Client: The target is a response regulator receiver domain-containing protein from Enterovirga, with this sequence: MARQLTVLLVASDGLTRQITANGLAMYGYEPILAKDGVEAMVALTGETRIDILVVDADLGGDIPGVEVAKAARLRNPRIDVIYTSRMPFRIPEGAKVKGAPSIRTPYQPQQIVGMISELRHRGGGSDDYARRVA

The starting minibinder is: NLEKRSRRAQYRALKNPEKAENFIALYGFLIELKIEEKELSGEEIEELFKRGKRVIKKAFELAEEVEEEEEEEEQ

Consultant: All structures and binding effects here are computed, and none has been tested experimentally.

Client: What does S6E+F23Y do to the binder?

Consultant: It is predicted to weaken binding greatly, leaving no reliable binding pose. In the baseline, our best design so far, S6 hydrogen-bonds to the backbone of target L33, and F23 rests on target M41, V42 and T45. A longer, charged residue at 6 or a hydroxyl on that greasy patch could each be responsible.

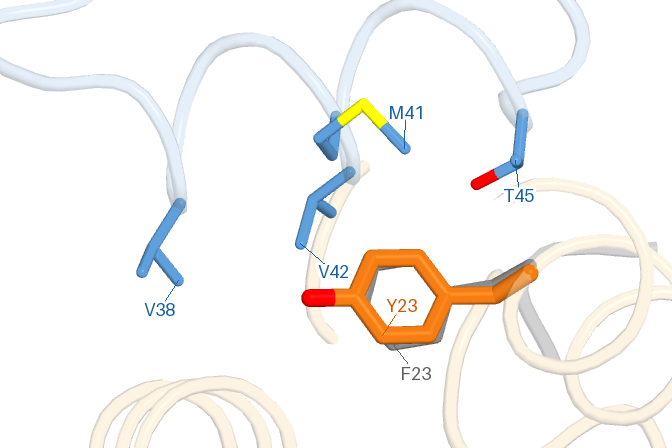
F23Y near target M41, V42 and T45, with the old side chain gray, the new one orange and target residues blue. Each close-up shows one of several predicted models, with close polar atoms joined by dashes; the text goes by what most predictions agree on, which may be fewer bonds.

Client: How about L2I+L33E?

Consultant: Predicted affinity is about the same, so the baseline stays. I2 keeps leucine's contacts with target P31 and L33 and adds A21. Binder E33 largely gives up leucine's hydrophobic contact with target L74, which suggests that contact is dispensable here.

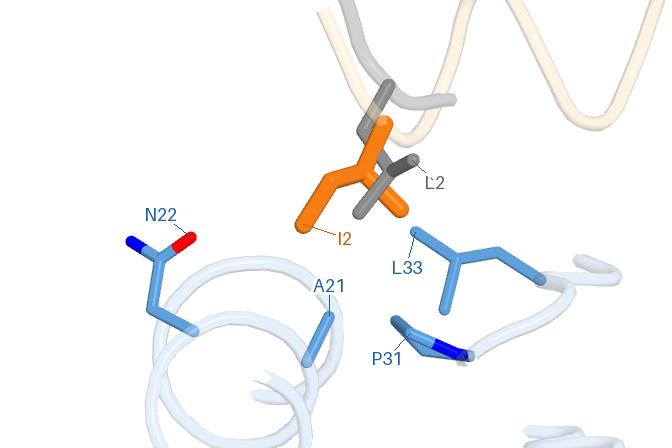
L2I beside target A21, P31 and L33.

Client: And F23G+K38R?

Consultant: This mutant is expected to hurt badly, and its placement becomes uncertain. Glycine removes the ring covering target M41 and V42 and tends to destabilize helices. Binder K38 has no steady target contact, so F23G is the likelier cause.

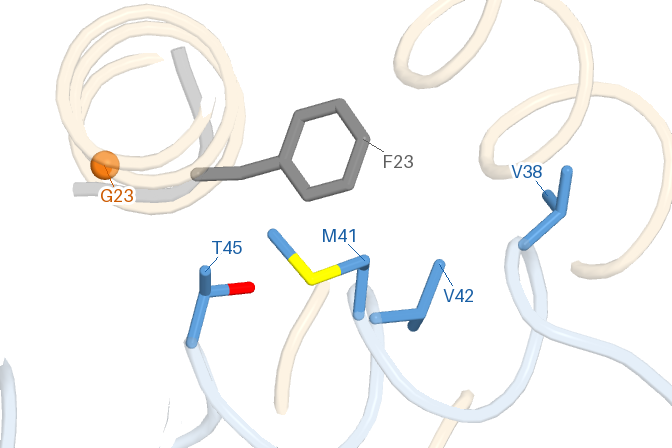
F23G opposite target M41, V42 and T45.

Client: What happens with E3P+Y27I?

Consultant: Little change in affinity is expected, and neither edit is kept. P3 loses the salt bridge to target R17 but still touches target L33. I27 holds on to target M41 while letting go of I63. Neither lost contact looks essential.

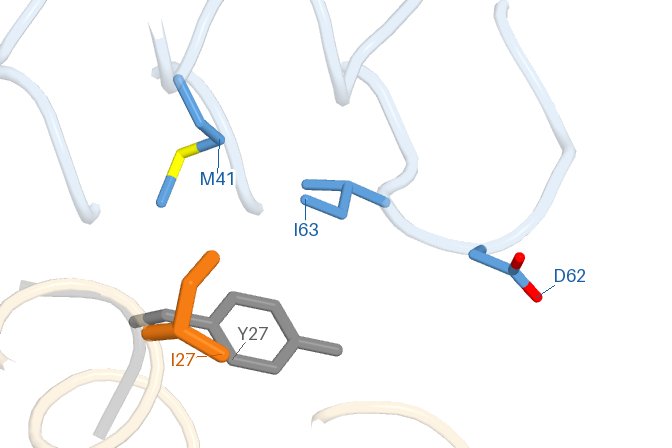
Y27I near target M41 and I63.

Client: What about K19N+V55F?

Consultant: Predicted binding is essentially unchanged, as is the baseline. N19 gives up the salt bridge to target E47, perhaps cheaply because exposed charges are well solvated. In the third helix, valine touches target D62 and I63, whereas F55 keeps only I63.

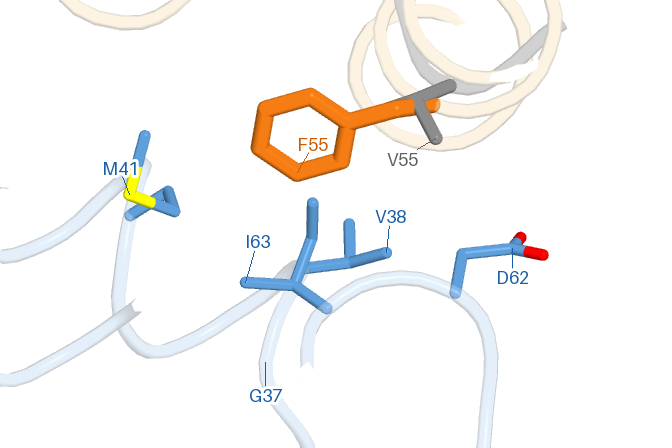
V55F beside target D62 and I63.

Client: How does L26A+R51K fare?

Consultant: It is expected to be neutral, and is not carried forward. L26 lies against target M41, T45, A71 and L74, while alanine only grazes that surface. K51 stays on target D62 and hydrogen-bonds to its backbone. That might offset the lost packing, but the pair cannot be separated.

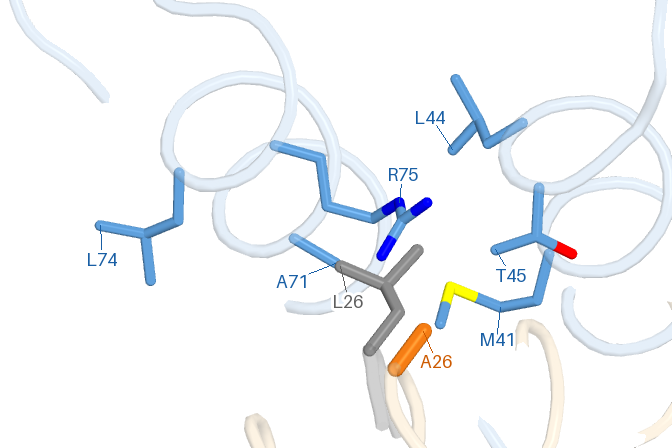
L26A facing target M41, T45, A71 and L74.

Client: And F23M+F29I?

Consultant: Predicted affinity decreases, and no dependable pose emerges. Methionine is hydrophobic but flexible, and may cover target M41 and V42 less well than a flat ring. F29 only brushes target L74, though replacing it could affect the binder's own fold.

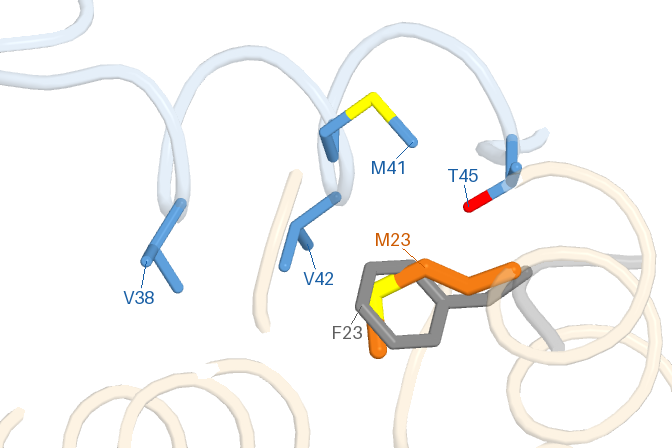
F23M near target M41, V42 and T45.

Client: What does E3R+V55L give?

Consultant: It is expected to reduce affinity sharply, with no trustworthy model of the complex. R3 replaces the partner of target R17 with a like charge, plausibly worse than merely losing the bridge. L55 changes the shape presented to target D62 and I63, although the larger phenylalanine is tolerated.

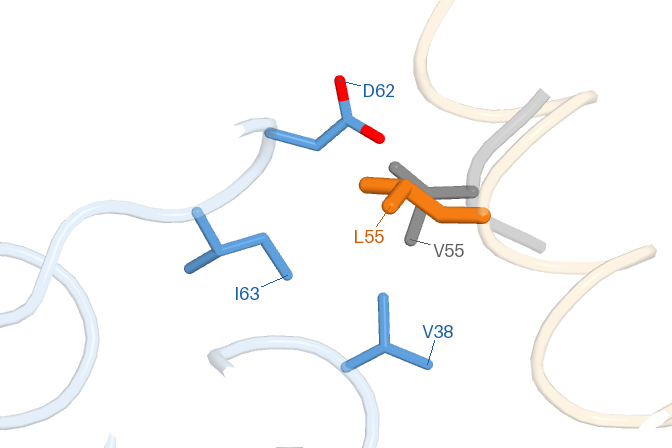
V55L near target V38, D62 and I63.

Client: How about E3Q+Y27A?

Consultant: This mutant is predicted to weaken binding, and its pose is unresolved. Q3 cannot form the salt bridge to target R17, but neither can the tolerated proline. I therefore lean toward Y27A, since alanine may be too short to reach target M41 as tyrosine and isoleucine do.

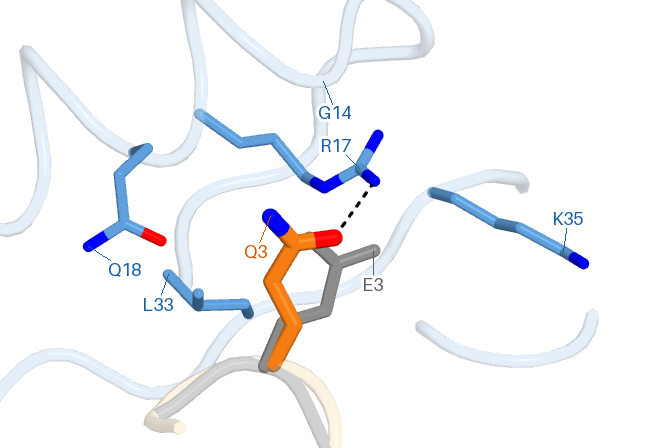
E3Q near target R17 and L33.

Client: What about Q10I+I31V?

Consultant: Predicted affinity increases, making this the new baseline. Q10, in the first helix, hydrogen-bonds to the backbone of target L33 and touches V42 and A43. Isoleucine gives up that bond but nestles among target I32, E39, V42 and A43, a mostly nonpolar site that seems to suit it. Binder position 31 has no steady target contact either way, so Q10I probably matters more.

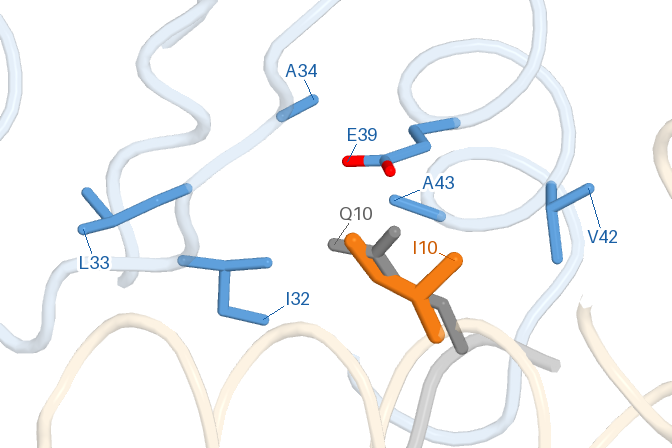
Q10I among target I32, E39, V42 and A43.

Client: And L26I+E37P?

Consultant: It is expected to hurt severely, and the binder has no clear placement. Proline removes the salt bridge to target K70 and may disrupt the second helix. Isoleucine branches closer to the backbone than leucine, so it could also fit poorly against target M41, T45 and A71.

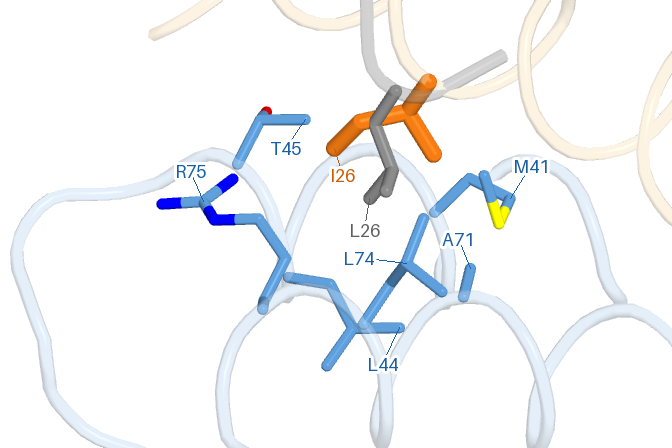
L26I facing target M41, T45, A71 and L74.

Client: What happens with I10L+F23K?

Consultant: Predicted affinity decreases steeply, without a reliable pose. Lysine brings a charge to where F23 covers target M41 and V42, which is probably costly. Leucine may also fit target I32 and A43 differently from isoleucine, but this mutant cannot tell us.

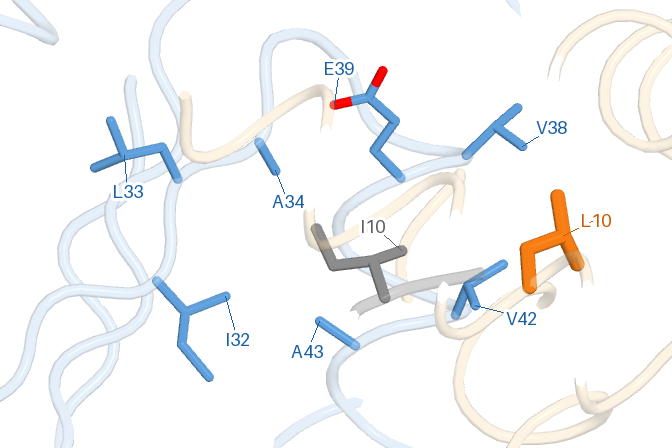
I10L laid onto the earlier design's pose, near target I32, V42 and A43.

Client: How does F23E+L30W fare?

Consultant: It is predicted to weaken binding substantially, and the modelled arrangement is uncertain. Glutamate would put a negative charge against nonpolar target M41 and V42. Tryptophan may also crowd the space L30 occupies beside target M41 and E67.

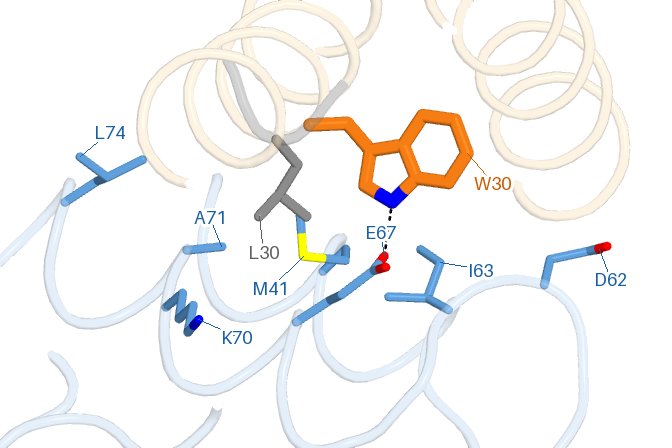
L30W near target M41, E67, K70 and A71.

Client: What about R51D+R54Y?

Consultant: Expected affinity falls a long way, with no convincing pose. R51 lies against target D62, and R54 forms a salt bridge with it. The edits remove both positive charges and add a negative one, likely turning attraction into repulsion.

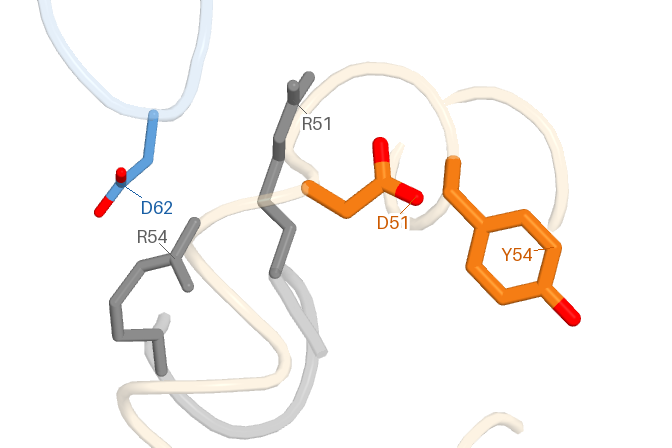
R51D and R54Y beside target D62.

Client: And F23Y+V55L?

Consultant: This mutant is expected to hurt greatly, again leaving the pose in doubt. Tyrosine adds a hydroxyl near target M41 and V42, and leucine replaces the valine touching target V38, D62 and I63. Each edit also appears in an earlier unfavorable pair, so both are suspect, but neither is isolated.

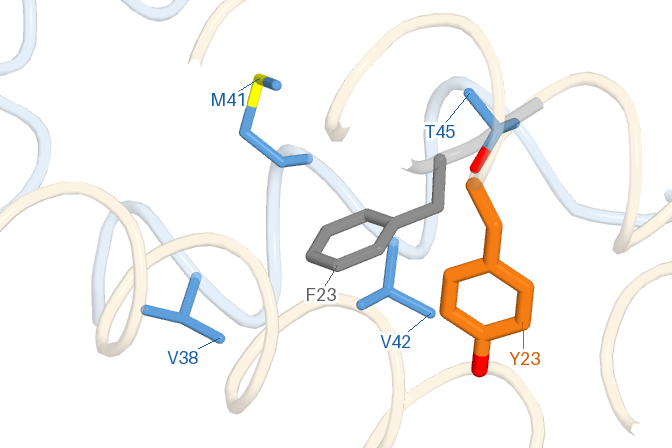
F23Y laid onto the earlier design's pose, near target M41 and V42.

Client: What does L14F+L62R do?

Consultant: It is predicted to strengthen binding, and both edits join the baseline. F14 keeps leucine's contact with target V42, using a broader side chain. Binder L62 only skims target E39, whereas R62 forms a salt bridge with target D36, despite sitting near the like-charged K35. Either edit could supply the gain.

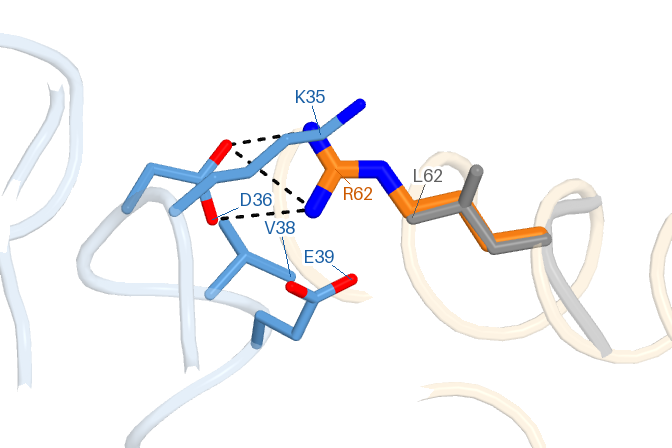
L62R near target K35, D36 and E39.

Client: How about N22F+K58R?

Consultant: It is expected to reduce affinity markedly, and no pose is well supported. A ring may be too bulky where binder N22 meets target T45. K58 touches target V38 and pairs with D62; arginine keeps the charge but changes the geometry. The cause remains open.

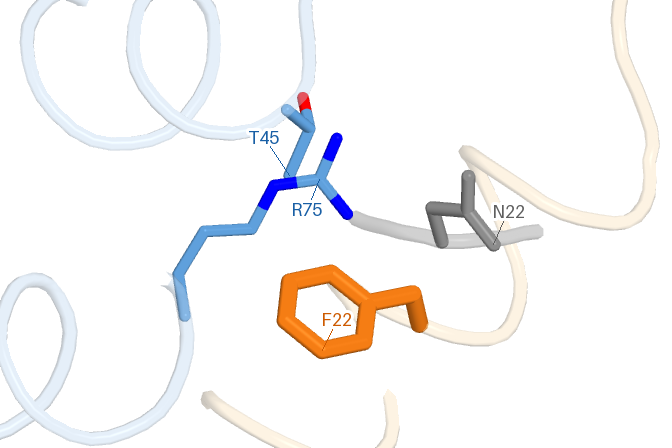
N22F near target T45 and R75.

Client: And R7M+A13V?

Consultant: Predicted affinity decreases sharply. M7 removes a like charge near target K35 and touches E39, while V13 reaches target V42 and G46, where alanine only grazes G46 and E47. Those changes look favorable, so the local contacts do not explain the result. Elsewhere, binder R62 loses its bridge to target D36 and binder L33 leaves target L74, possibly reflecting a shifted fit.

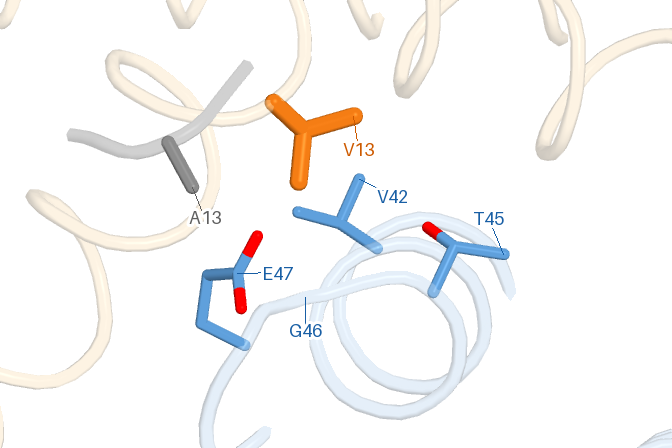
A13V beside target V42, G46 and E47.

Client: What about E21K+K34L?

Consultant: It is expected to enhance affinity and becomes the baseline. L34 trades lysine's salt bridge with target E67 for packing against the same residue. Nearby, binder Y27 regains target M41, while L30 shifts to target E67 from M41, K70 and A71. Binder position 21 makes no steady target contact, though its charge reversal could act indirectly. The contacts do not clearly account for the gain.

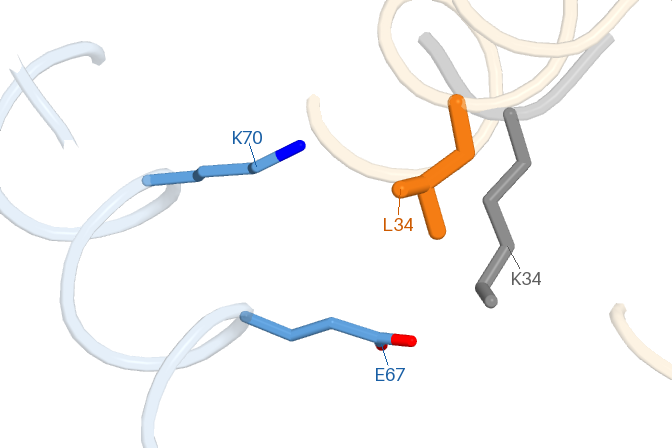
K34L beside target E67 and K70.

Client: Which design is best overall?

Consultant: The one carrying Q10I+L14F+E21K+I31V+K34L+L62R, which is predicted to bind far better than the start, with a confidently modelled interface. Its sequence is: NLEKRSRRAIYRAFKNPEKAKNFIALYGFLVELLIEEKELSGEEIEELFKRGKRVIKKAFERAEEVEEEEEEEEQ

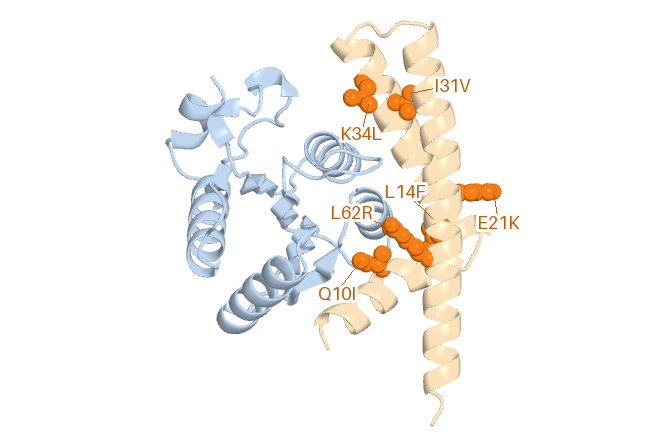
The final complex, with the target pale blue, the binder pale orange and side chains that differ from the start as orange spheres.

Client: So what does this target want from a binder?

Consultant: The predictions favor nonpolar coverage of the target helix bearing M41, V42 and A43. That means isoleucine at binder position 10, phenylalanine at 14 and 23, and a sizeable hydrophobic group at 27. Every mutant replacing F23 has lower predicted affinity, although each carries a second edit.

Around that patch, they favor positive residues at binder positions 51, 54 and 58 facing target D62, and arginine at 62 reaching target D36. Binder S6 and E37 are reasonable to retain for their polar bonds to the target's L33 backbone and K70. Not every salt bridge seems necessary: those from binder positions 3 and 19 can go, and leucine suits the best design at 34.

The changes to avoid, all inferred from paired edits, are charge or glycine at binder position 23, arginine at 3, negative charge facing target D62 and proline at 37. Leucine at 55 and bulky rings at 22 or 30 also deserve caution.